The target is a DUF4399 domain-containing protein.

Target sequence: MLSNLRNTLLKCTAAVLLCTTYGQAIALEPSKAATNAEVFFIEPKNGAEITGPVTIKFGIKNMTVIPAGVQHPYSGHHHLLIDVDKLPDLKSPIPADANHRHFGKGQTEATLELEPGEHTLQLLLGDHFHIPHDKPVLSEKITITVKAKPAAAAK

Starting nanobody, numbered sequentially along the chain: QVQLQESGGGLVQPGSSLRLSCAASGFDFKWHNMAWVRQAPGKGPEWVSSIEGQDGLAWYATSVKGRFSISRDNPSKTLYLQMNSLRPEDSAVYYCARSSTFPGLSGIDYRGQGTQVTVSS

Co-folded model of the target and the binder:
Amino acid sequence: MLSNLRNTLLKCTAAVLLCTTYGQAIALEPSKAATNAEVFFIEPKNGAEITGPVTIKFGIKNMTVIPAGVQHPYSGHHHLLIDVDKLPDLKSPIPADANHRHFGKGQTEATLELEPGEHTLQLLLGDHFHIPHDKPVLSEKITITVKAKPAAAAK
Amino acid sequence: QVQLQESGGGLVQPGSSLRLSCAASGFDFKWHNMAWVRQAPGKGPEWVSSIEGQDGLAWYATSVKGRFSISRDNPSKTLYLQMNSLRPEDSAVYYCARSSTFPGLSGIDYRGQGTQVTVSS
């Protein structure tokens, strides 16, 4: 088997097996998920009613939480999908906006301000480039209700 | 309405520094990735640097890595680009941009009017 050690030390140490021609484009492989990888909400529970800031605690099994930008086997960081009906393209970087929040320092909990009303929440693990794994590591989608605080007088 | 307003460009000599600023409004700044994009005369747009929203992770094009530093101040909704060791090839209009994805040009959904940076003897 040909070694790919000529890899990146020169601008053309690369390979696909016997194919080729080193320095050619290298197909990027998706990051691997462990067979029984899971992410889930420790908190809140599906159906929770919450007044004020929402505390979310992220659970994980059979994968390791590490910061974004760090590549390691069977590892990633949490992304939280808020009110996302249709999953993003699972072969591209997960979007970053008010509905797709990522926790790229390896956080395992967060406290968020959400508008009053019903919200859906779902976890999706992203790799070092914010791309979902080969077998996407997704939670169940949960629904919570955020209650409006009583009208507060200005102090 | 999303608004992005750049400032801080100018004419400087090679080796000089400049700091660009971008005032943002009309969106929840801290949850969005931000970027700097530049365009030199006769060239297409070039991605320069991106910075993630809450966590502040920064990424740089190889042509500027080690010389430029991107930062943001989420309370003031301001994006910055510190440009050190400027070269004539850094001359361009610099645009502040909002990005829905990471990194590069493909996720950019808004940009400002730009600020001119000219590096010349």

All structures and binding effects described here are computational predictions, not laboratory measurements.

## Round 1: W31K

W31K, in the binder's CDR1, reduces predicted binding. The tryptophan rests against target D97, A98, R101 and L112, with a backbone-to-backbone hydrogen bond to D97. The lysine variant cannot be placed reliably, perhaps because a flexible, charged chain poorly replaces a broad ring. The starting design remains the running best.

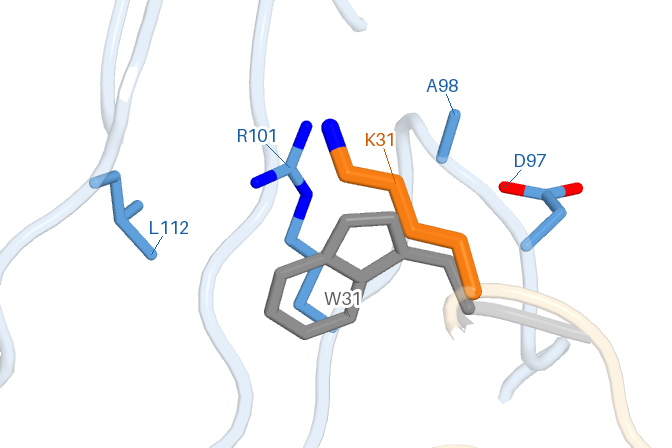
W31K overlaid on the earlier pose, with the old side chain gray, the new one orange, and target D97, A98, R101 and L112 blue. Each close-up shows one of several predicted models, with close polar atoms joined by dashes; only those that persist from model to model count as bonds in the text.

## Round 2: N33D

Predicted binding is essentially unchanged by N33D in CDR1. The asparagine only grazes target A96 and H102, so there may be little to lose, although the variant's pose is uncertain. The binder keeps N33.

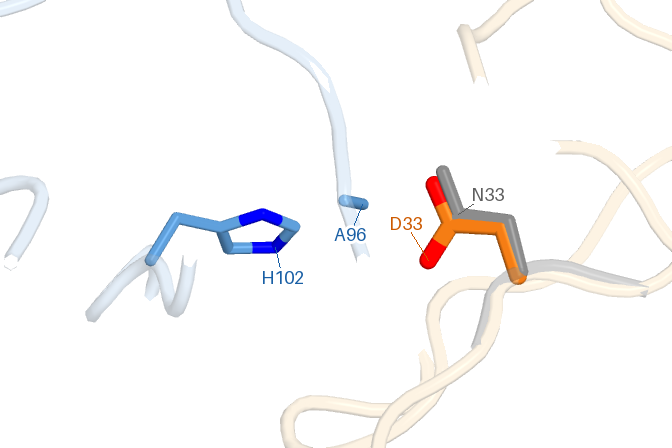
N33D overlaid on the earlier pose, with target A96 and H102.

## Round 3: S100K

S100K, in CDR3, also leaves predicted binding about the same. Lysine preserves serine's main-chain hydrogen bond with target A96 and adds a salt bridge to D97 as the pose shifts. The cost of taking those charges out of water may cancel the gain. The change is set aside.

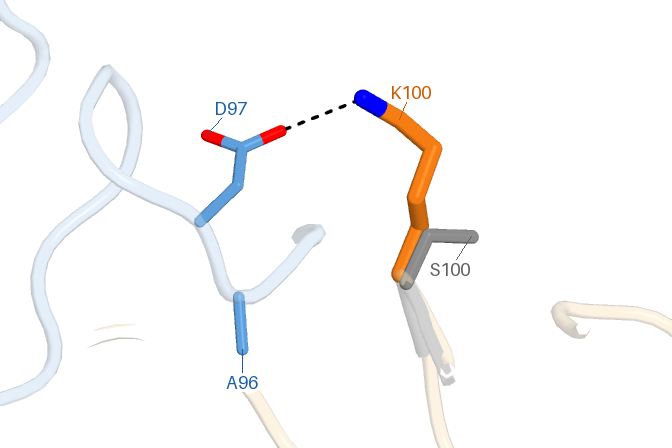
S100K with target A96 and D97.

## Round 4: W59I

The CDR2 change W59I is expected to reduce affinity and is dropped. Tryptophan lies against target G69 and F129, while the isoleucine variant has no dependable pose. A shorter, branched side chain may be unable to cover that surface.

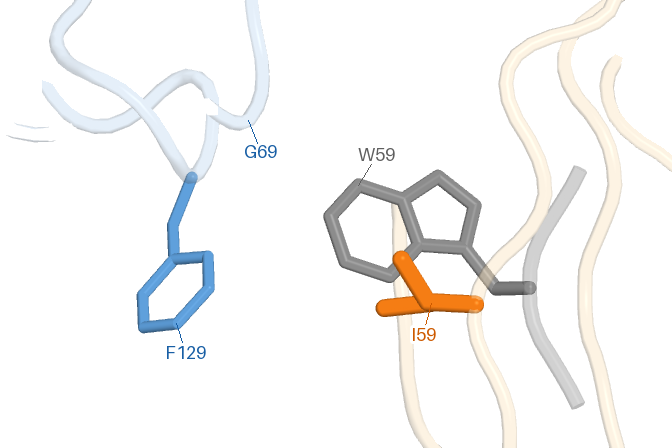
W59I with target G69 and F129.

## Round 5: Q54D

With Q54D in CDR2, predicted binding is greatly improved, giving a new running best. Glutamine has no lasting contact, whereas aspartate hydrogen-bonds to target Q107, to the backbone of G104 and, through its own backbone, to K105. A short acceptor seems to suit this target loop.

The pose also moves. Binder W31 trades target A98 for F103, binder E52 settles against target H130, and binder D55 loses its bond to target G104 and its contact with K105.

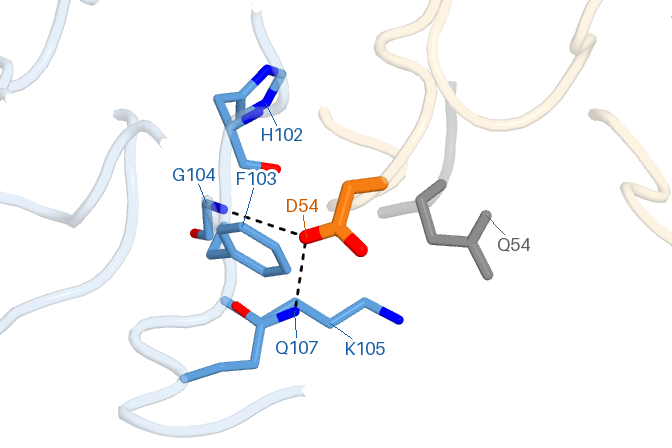
Q54D with target H102, F103, G104, K105 and Q107.

## Round 6: E52R

E52R, in CDR2, sharply reduces predicted binding and is discarded. Glutamate sits against target H102 and H130 and hydrogen-bonds to the latter. No trustworthy pose emerges for arginine, which is longer, oppositely charged and probably a poor partner for these histidines.

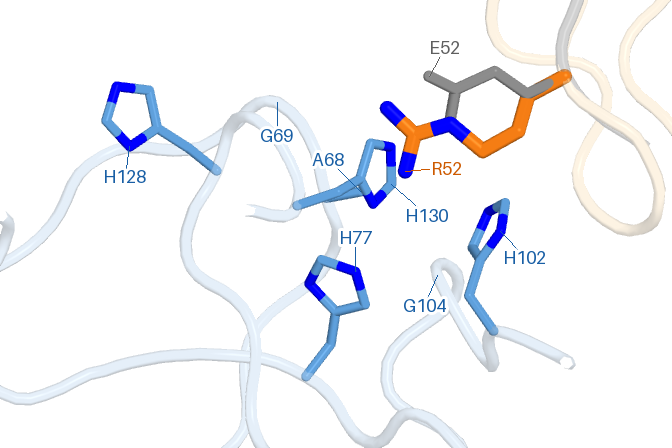
E52R overlaid on the earlier pose, with target residues including H77, H102, H128 and H130.

## Round 7: H32Y

H32Y in CDR1 is expected to enhance affinity and joins the running best. Histidine contacts only target D97. Tyrosine also reaches A98 and hydrogen-bonds to its backbone. That extra reach plausibly outweighs the loss of packing between binder E52 and target H102.

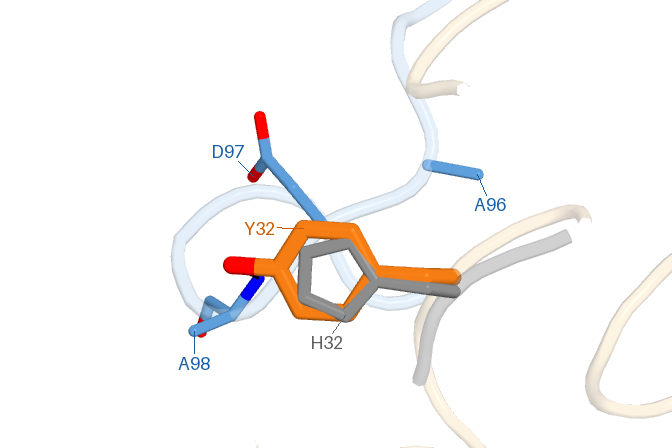
H32Y with target A96, D97 and A98.

## Round 8: W31Y

Predicted binding is greatly reduced by W31Y, so the tryptophan stays. Tyrosine retains the backbone bond to target D97 and lies against D97, A98 and R101, but gives up F103 and L112. The smaller ring apparently cannot span that hydrophobic patch.

In the shifted pose, binder D54 gains a salt bridge to target R101 but loses its bonds to G104 and Q107, so the cost may extend into CDR2.

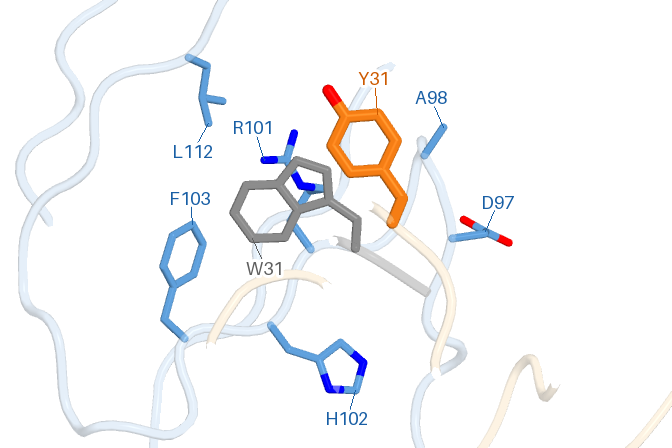
W31Y with target residues including D97, R101, F103 and L112.

## Round 9: P103S

P103S, in CDR3, improves predicted binding and is carried forward. Neither residue holds a steady contact with the target, but the pose adjusts and binder F102 now meets target H102. Removing proline's backbone constraint may let the loop settle more favorably.

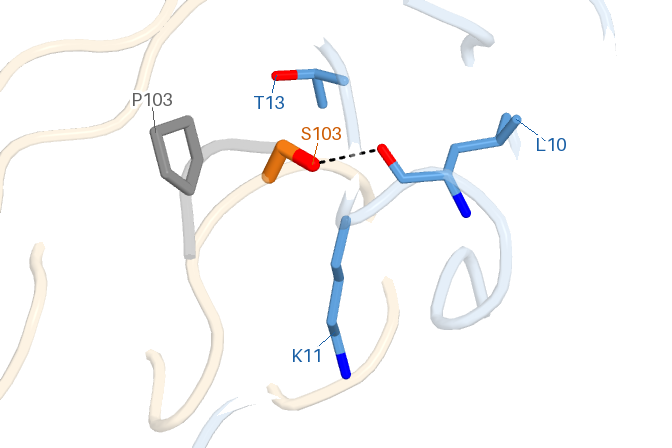
P103S with target L10, K11 and T13.

## Round 10: T101S

Nearby in CDR3, T101S leaves predicted binding effectively unchanged. Neither side chain engages the target consistently, which suggests that threonine's extra methyl group matters little. The running best keeps T101.

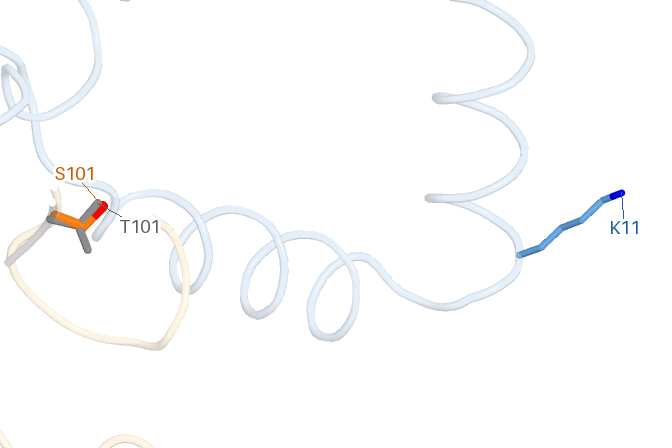
T101S with target K11.

## Round 11: D55M

D55M in CDR2 is expected to reduce affinity and is not kept. Aspartate touches target G104, and methionine extends that contact to A68 and K105. However, the binder shifts, and despite some gains elsewhere, its E52, D54 and W59 lose packing against target H130, H102 and F129, respectively. The larger side chain may win its contacts at its neighbors' expense.

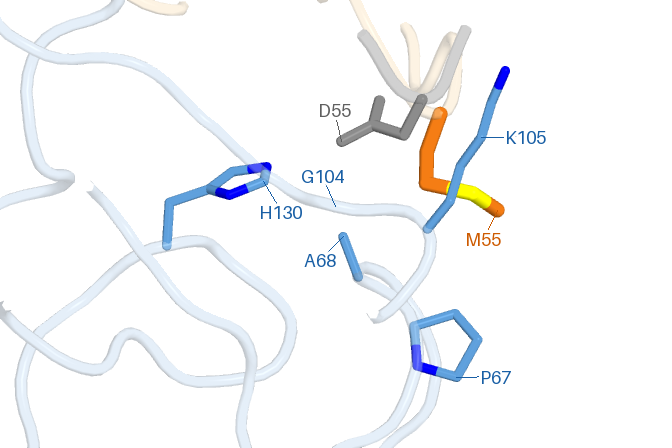
D55M with target P67, A68, G104, K105 and H130.

## Round 12: S103T

Predicted binding is improved by S103T, and this CDR3 variant becomes the running best. The pose moves, yet threonine, like serine, has no persistent target partner. The contacts do not explain the gain.

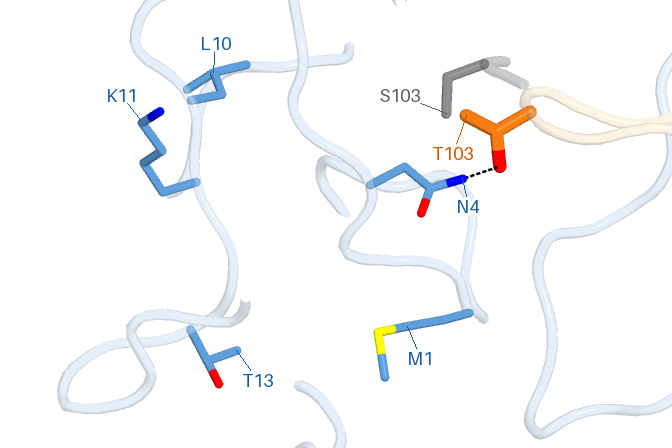
S103T with target M1, N4, L10, K11 and T13.

## Round 13: W59V

W59V strongly reduces predicted binding and is dropped. Tryptophan leans on target F129, whereas valine makes no stable contact. Together with W59I, this suggests that hydrophobicity alone is insufficient here without the reach of a large ring.

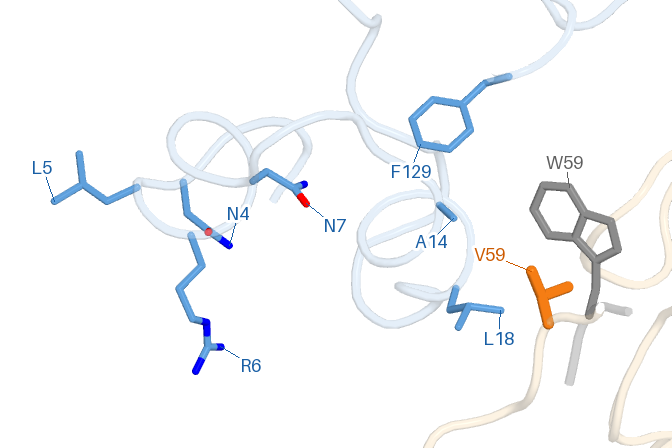
W59V with target residues including N4, L5, R6 and F129.

## Round 14: W31L

A large reduction in affinity is expected from W31L, so the running best stands. Leucine touches target A98 and R101 but lacks tryptophan's contacts with F103 and L112 and its backbone bond to D97. As the pose shifts, binder Y32 also slips off target A98. Leucine seems too small to hold this part of CDR1 in place.

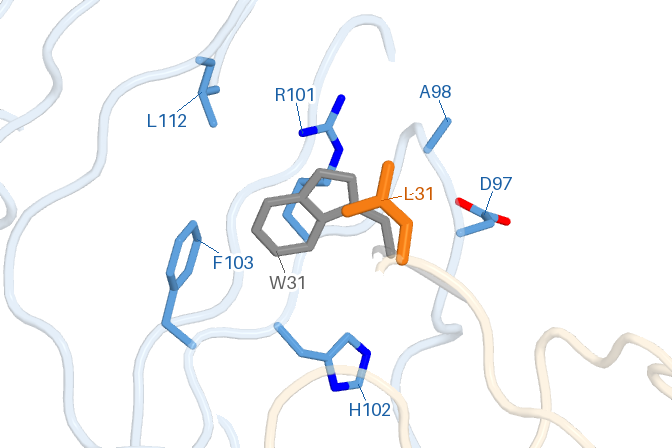
W31L with target residues including D97, A98, R101, F103 and L112.

## Round 15: N33F

N33F reduces predicted binding and is left behind. Asparagine merely brushes target A96, while phenylalanine presses against A96 and H102, and binder F102 gains contact with target F129. These added contacts do not account for the decline, though the accompanying shift in pose may reflect crowding.

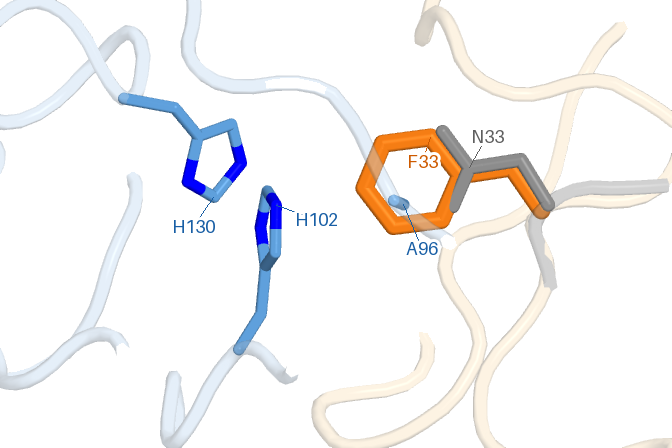
N33F with target A96, H102 and H130.

## Round 16: E52T

With E52T, predicted binding is greatly reduced, and glutamate is retained. In the running best it hydrogen-bonds to target H102 and H130, while threonine scarcely reaches H130. Alongside E52R, this points to a need for both sufficient length and a hydrogen-bond acceptor at the tip.

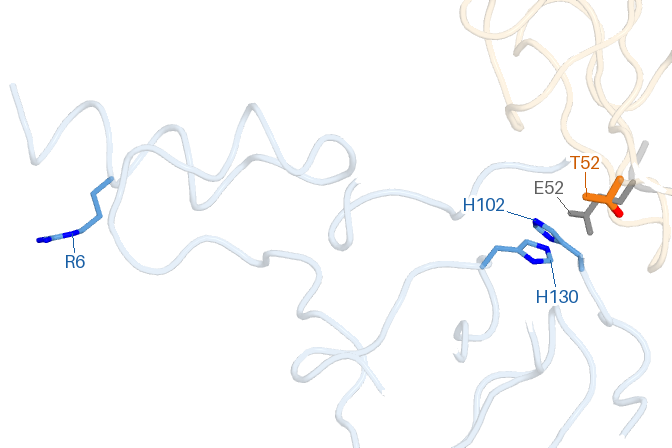
E52T with target R6, H102 and H130.

## Round 17: W31F

W31F is expected to reduce affinity and is not adopted. Phenylalanine keeps the backbone bond to target D97 and the contact with R101, but exchanges F103 and L112 for A98. As with tyrosine, a smaller aromatic ring appears unable to cover the same ground as tryptophan.

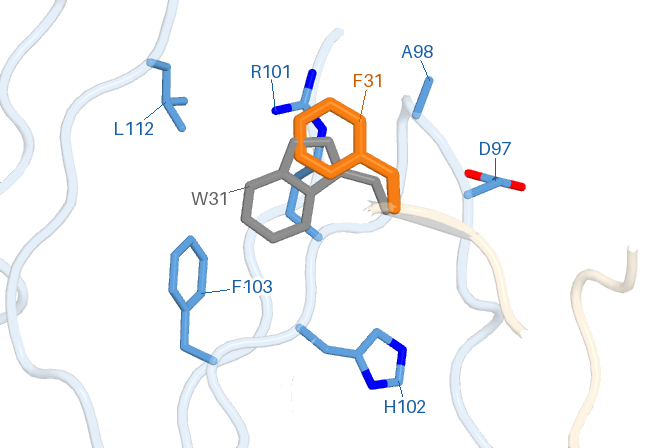
W31F with target residues including D97, A98, R101, F103 and L112.

## What the target wants

The best design overall carries H32Y, Q54D and P103T, the last by way of serine. Its predicted binding is greatly improved over the start, and its interface is modelled with confidence.

Final sequence: QVQLQESGGGLVQPGSSLRLSCAASGFDFKWYNMAWVRQAPGKGPEWVSSIEGDDGLAWYATSVKGRFSISRDNPSKTLYLQMNSLRPEDSAVYYCARSSTFTGLSGIDYRGQGTQVTVSS

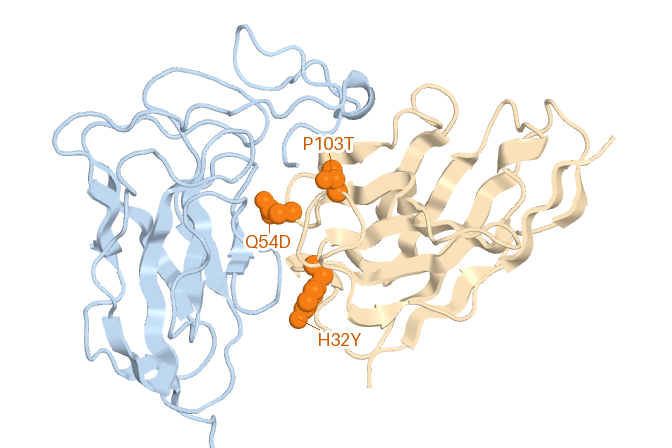
The final complex, with the target pale blue, the binder pale orange, and the side chains changed by H32Y, Q54D and P103T as orange spheres.

In CDR1, the predictions favor tryptophan at position 31, spanning target R101, F103 and L112, and tyrosine at 32 against target D97 and A98. Backbone hydrogen bonds link binder W31 to target D97 and binder S100, in CDR3, to target A96.

In CDR2, they favor acidic hydrogen-bond acceptors of suitable length: glutamate at 52 for target H102 and H130, aspartate at 54 for target G104 and Q107, and aspartate at 55 beside target H102 and G104. Hydrophobic side chains complete the interface, with binder L57 on target A68, binder W59 on target F129, and binder F102 on target P93 and H130. At binder position 103, threonine is preferred to serine or proline despite having no steady contact.

The predictions argue against smaller side chains at binder positions 31 and 59, a shortened or positively charged residue at 52, and added hydrophobic bulk at 33 or 55, even where that bulk makes new contacts.